The target is a MazE/toxin MazF transcriptional modulator from the Parcubacteria group, possibly one domain of it: MGILNYIPERGDIVKLDLSPTKGHEQSGYRPMLVVTLKKYNHLSGLMLICPITRTVRDGMFEVLINTAKARGVALSDQIRTIDWKARKVKYIGKAPHETVAEVCYKLGLLIKGE

The starting binder is a 68-residue minibinder: SSSSLSEDDISDEEFMRFLGERVREAARIVRAIRAASGGSGSDEELRRMLLIISGILHVLAVDEYLAQ

The binder's first helix and preceding loop lie against target L37, K38, K39, Y40 and L43. Its second helix crosses a largely nonpolar surface including V35, I79, C104, L107 and I111, flanked by T81 and R10. All structures and outcomes here are computed, not measured. Every swap is in the binder, and the starting sequence serves as the first lead.

The design with F15->Q and L57->Y is predicted to be a far weaker binder than the current lead. It cannot be placed reliably on the target. F15 rests against target K39, Y40 and L43, where polar glutamine may fit poorly, but the change at L57, which only grazes target I111, could also contribute.

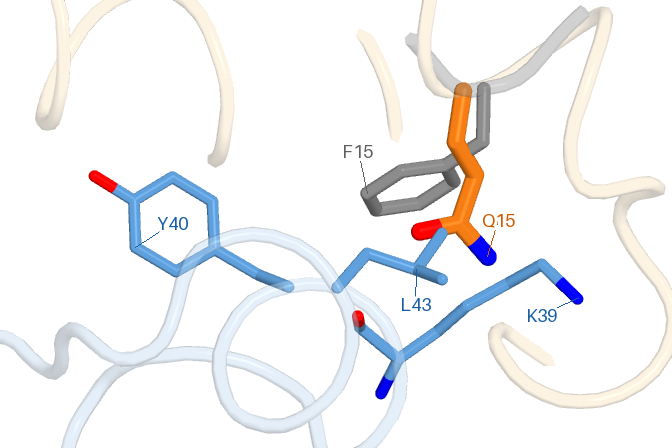
F15->Q overlaid on the earlier pose beside target K39, Y40 and L43, with the old side chain gray, the new one orange and target residues blue. The close-ups each come from a single predicted structure, whose polar contacts are dashed; only those that persist from model to model count as bonds in the text.

According to the model, E7->Y, D12->V and F15->M together greatly decrease binding. No dependable pose emerges. E7 hydrogen-bonds to the backbone of target K38 and K39, and D12 forms a salt bridge with K39. Losing both carboxylates may matter, although no swap is isolated.

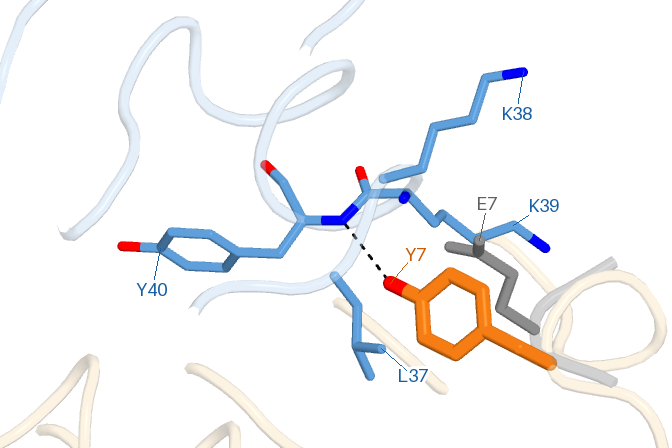
E7->Y near target L37, K38, K39 and Y40.

Given M16->R and G55->M, the model expects sharply diminished binding. The placement is again uncertain. Arginine puts charge where M16 meets target L43, while methionine adds bulk where G55 skims target Y40 and L48. Either could be disruptive.

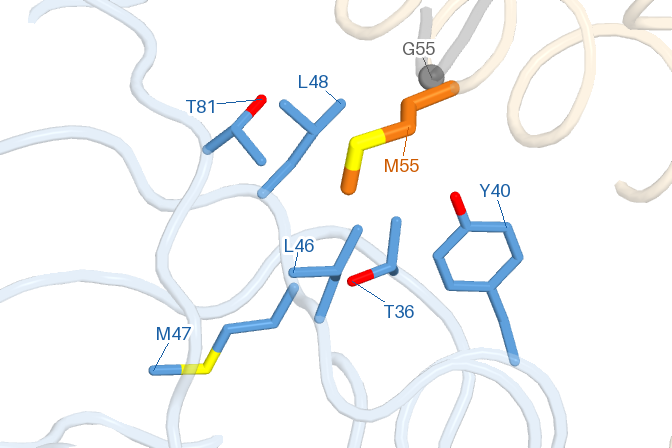
G55->M near target T36, Y40, L46, M47, L48 and T81.

L19->M is predicted to enhance affinity, and this design becomes the current lead. Leucine touches target Y40, whereas methionine also reaches L43. The longer, flexible side chain probably covers this nonpolar patch more fully.

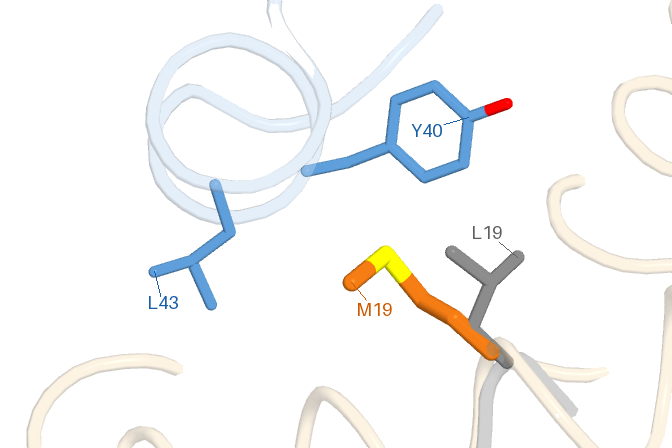
L19->M beside target Y40 and L43.

Against the current lead, V59->M loses on predicted binding. Methionine keeps target V35 and C104 but trades T36 for L107. Binder E7, M19 and V62 also lose packing, suggesting that the longer side chain unsettles the fit elsewhere.

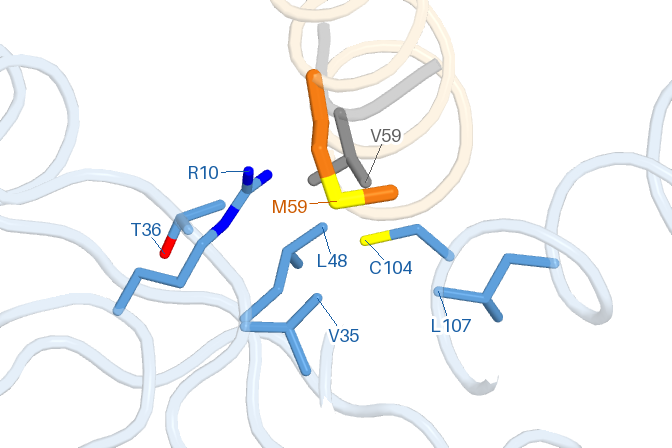
V59->M among target R10, V35, T36, L48, C104 and L107.

The D63->Y design is expected to be a much weaker binder. Neutral tyrosine cannot reproduce aspartate's salt bridge with target R10, and the model finds no trustworthy arrangement. Since this swap stands alone, it points to that charge pair as an anchor.

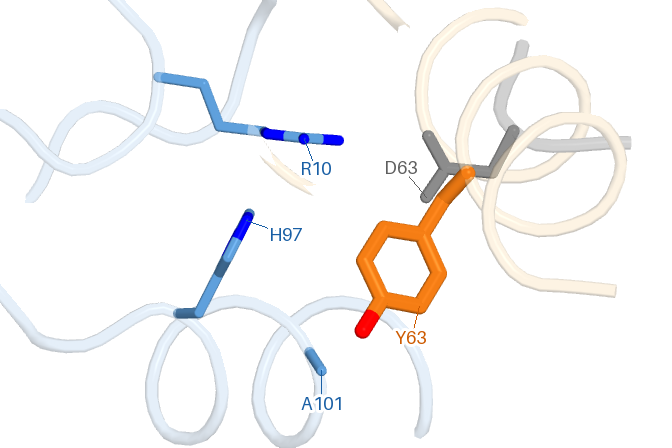
D63->Y near target R10, H97 and A101.

In the model, F15->M with H58->N increases binding, and both are carried forward. M15 keeps phenylalanine's partners, target K39, Y40 and L43, and N58 still meets Y40. Binder M19 gains target S44, while binder I10 exchanges a hydrogen bond to K39 for packing. The slimmer side chains may let the binder settle differently, but neither can be credited alone. F15->M evidently need not be harmful, despite its earlier showing.

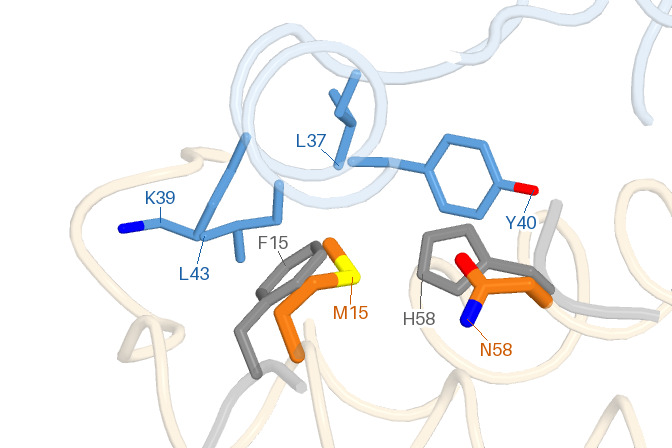
F15->M and H58->N near target L37, K39, Y40 and L43.

With E7->W, D12->Q and N58->F, expected binding falls steeply. The model cannot position this design with confidence. The salt bridge from D12 to target K39 is again removed, but the new aromatic rings could also crowd target L37 and Y40.

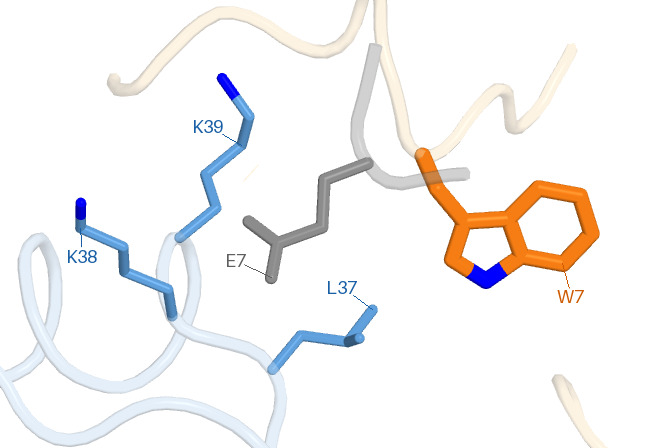
E7->W overlaid on the earlier pose beside target L37, K38 and K39.

D12->E, L51->D and L60->E are predicted to reduce affinity severely. No credible pose results. Position 12 keeps its charge, but the leucines facing target T81 and G108 become acids. Burying these would plausibly be costly, though the individual effects are unresolved.

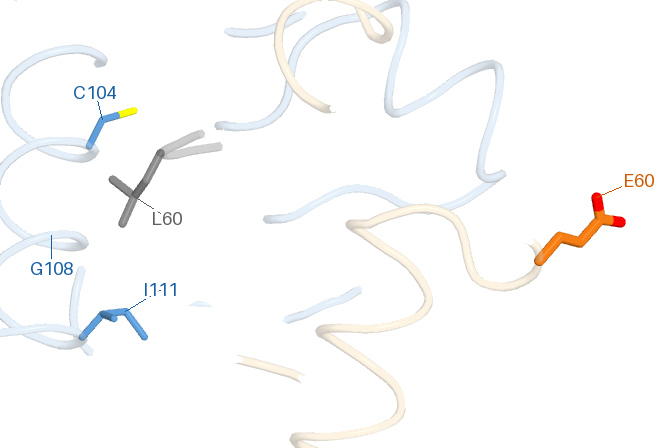
L60->E overlaid on the earlier pose near target C104, G108 and I111.

The design combining S3->Y and D63->E is predicted to bind less well than the current lead. Position 3 makes no lasting contact before or after. Glutamate only brushes target R10 and C104, so the lost salt bridge is the likelier cause, implying that length matters as well as charge.

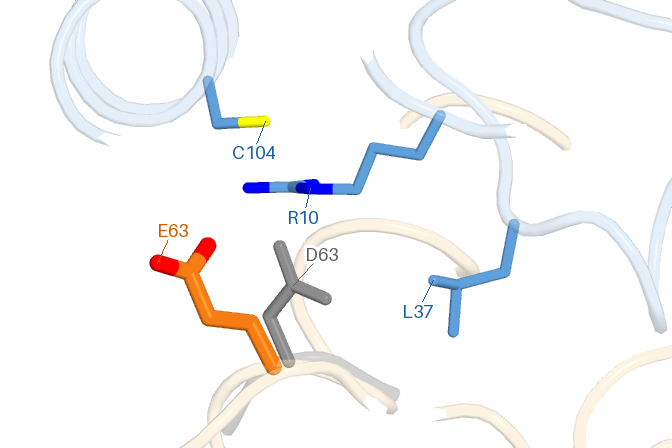
D63->E near target R10, L37 and C104.

With S1->Q, I52->L and G55->R, the design is modelled as the weaker binder. Position 1 stays clear of the target, and L52 touches it only lightly. R55 meets target L48 and hydrogen-bonds to T81, but binder L51 loses T81 and binder V59 loses T36 and C104. Arginine may gain its contacts by displacing the helix.

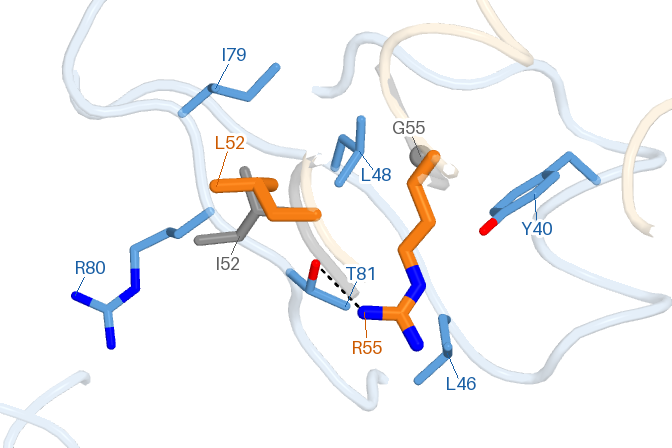
G55->R and I52->L near target Y40, L46, L48, I79, R80 and T81.

According to the model, E7->G leaves binding essentially unaffected, and the current lead stays. Glycine gives up the hydrogen bonds to the backbone of target K38 and K39 and only grazes L37 and K39. Those bonds apparently contribute little overall.

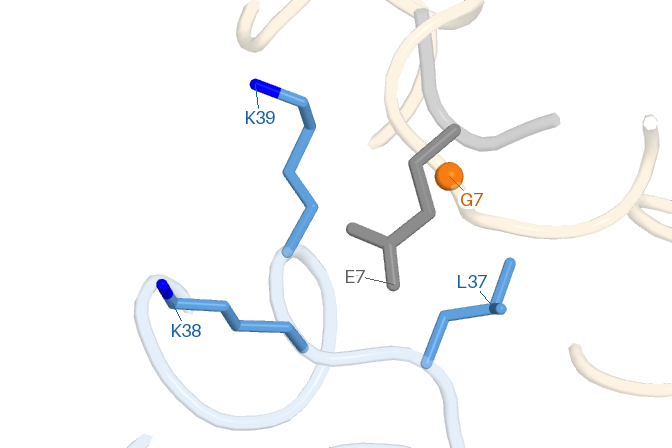
E7->G beside target L37, K38 and K39.

Given E7->T, the model expects roughly unaltered binding, and E7 is retained. Threonine rests on target L37 without restoring the hydrogen bonds. This tolerance suggests that the earlier losses involving position 7 arose from aromatic bulk or from the accompanying swaps.

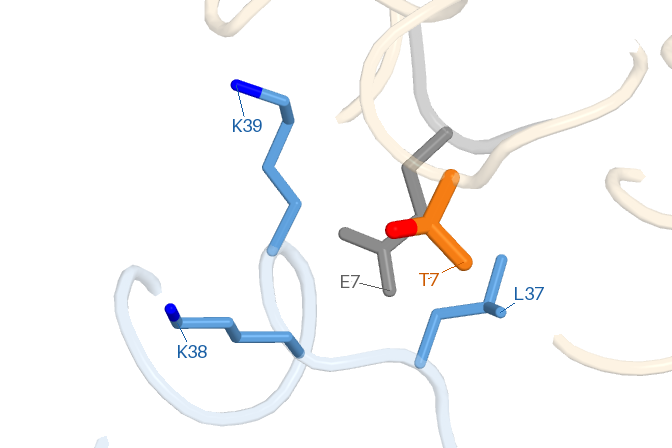
E7->T beside target L37, K38 and K39.

V23->R, L50->F and I52->D together are predicted to enhance affinity, and all enter the current lead. R23 just reaches target S44, and F50 makes no steady contact. Where isoleucine skimmed target L48, I79 and T81, D52 hydrogen-bonds to the side chain and backbone of T81. Satisfying this polar strand is a plausible, though not isolated, source of the gain. It comes despite binder I56 losing target L107 and binder R48 approaching the like-charged target R80.

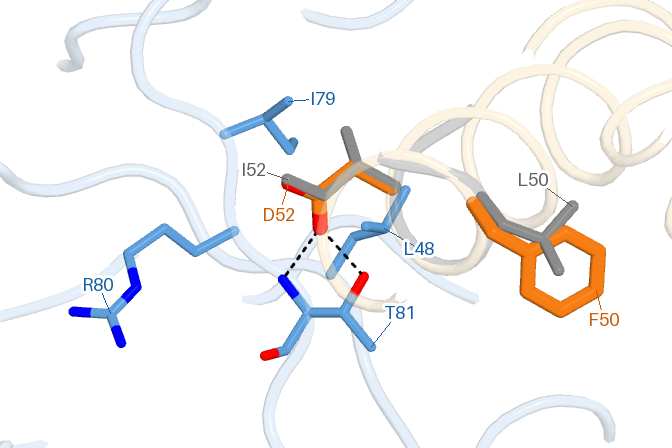
I52->D and L50->F near target L48, I79, R80 and T81.

Against the current lead, L5->Q, L60->D and D63->E lose heavily on computed binding. The pose is unreliable. L5 has only faint contacts with target R10 and H97, so suspicion falls more on the charge replacing L60 against target G108 and I111, and on the lengthened partner for R10.

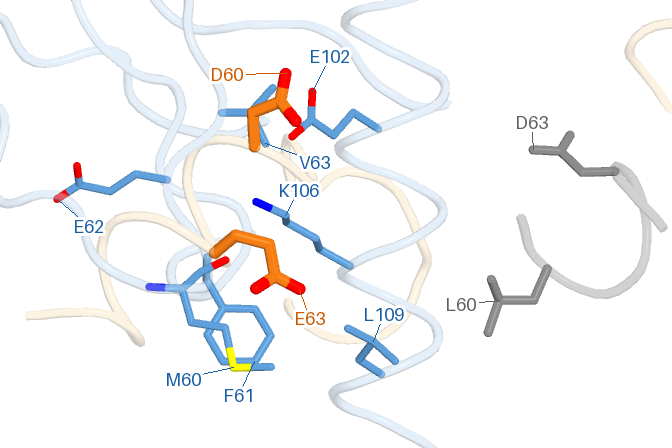
D63->E and L60->D overlaid on the earlier pose, with target M60, F61, E62, V63, E102, K106 and L109 drawn.

The L57->Y design is predicted to be a weaker binder. Tyrosine makes fuller contact with target I111 than leucine does, while the distant binder I10 loses target K39. These contacts do not clearly explain the result, but the swap may have contributed to the earlier loss alongside F15->Q.

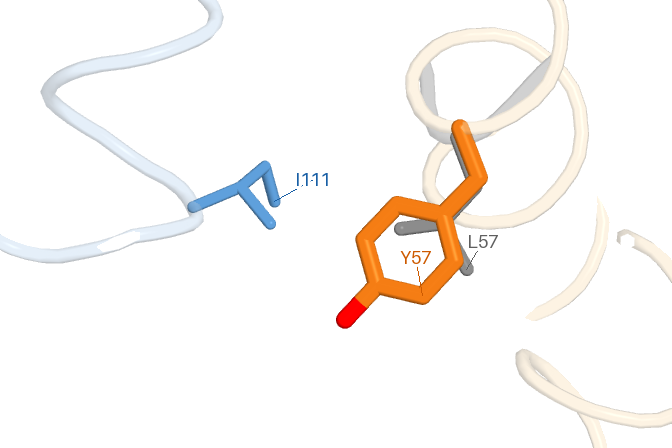
L57->Y beside target I111.

In the model, M15->L with D63->E decreases binding markedly. L15 keeps target K39, Y40 and L43, but E63 lies against target C104 instead of pairing with R10. Despite some new contacts elsewhere, binder I10 loses K39 and binder M19 loses L43. The missing salt bridge is a recurring suspect, and branched leucine may add to the cost.

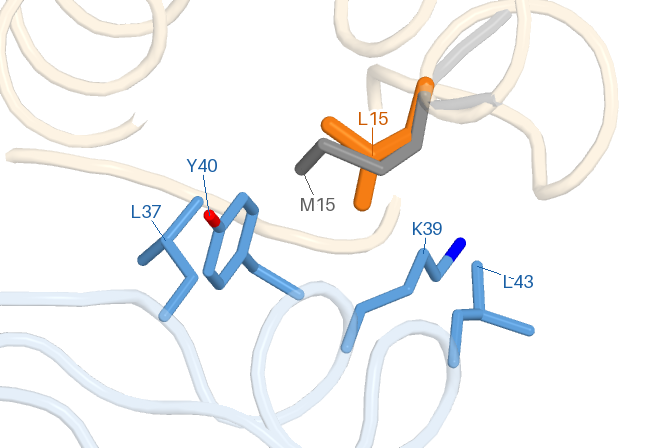
M15->L near target L37, K39, Y40 and L43.

Given D52->Y and D63->R, the model expects greatly diminished binding. It offers no convincing placement. Tyrosine removes the carboxylate at target T81, and arginine puts a positive charge where target R10 had an acidic partner. Either could account for the loss.

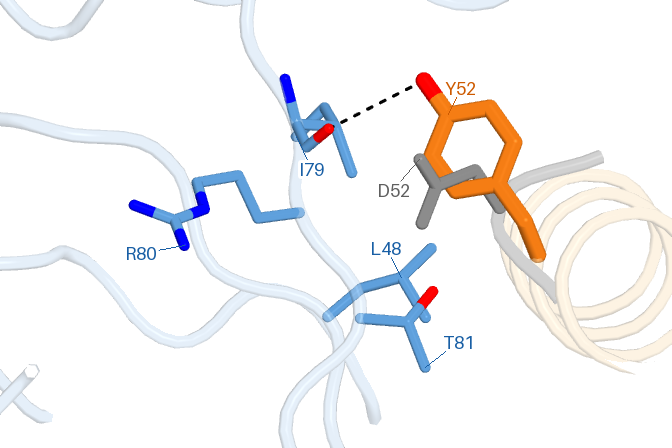
D52->Y near target L48, I79, R80 and T81.

The best design overall carries F15->M, L19->M, V23->R, L50->F, I52->D and H58->N. It has a confidently modelled interface and is predicted to bind far better than the starting binder.

Its sequence is: SSSSLSEDDISDEEMMRFMGERRREAARIVRAIRAASGGSGSDEELRRMFLDISGILNVLAVDEYLAQ

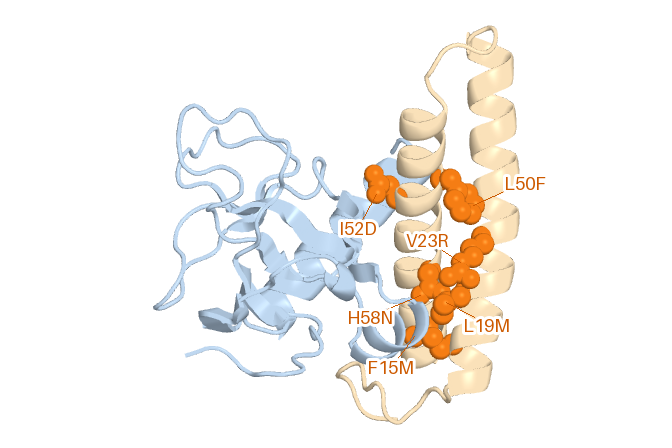
The whole final complex, with the target pale blue, the binder pale orange and side chains that differ from the start as orange spheres.

The predictions favor a binder that combines snug nonpolar packing with well-placed aspartates. D63, facing target R10, has the clearest support, since every design replacing it fares worse, even with glutamate. D12 pairs with target K39 and D52 hydrogen-bonds to target T81, although neither is tested alone. Over target Y40 and L43, the model prefers flexible methionine at binder position 19, and also at 15 when accompanied by asparagine at 58. Along the second helix, it favors compact valine at 59 against target T36 and C104, with I56 and L60 covering target I79, G108 and I111.

Binder position 7 tolerates small side chains. The changes to avoid are bulk at 57 or 59 and, on evidence from combined swaps only, large residues at 55 or acids at 51 and 60. An added contact appears to help predicted binding only when the rest of the interface stays well seated.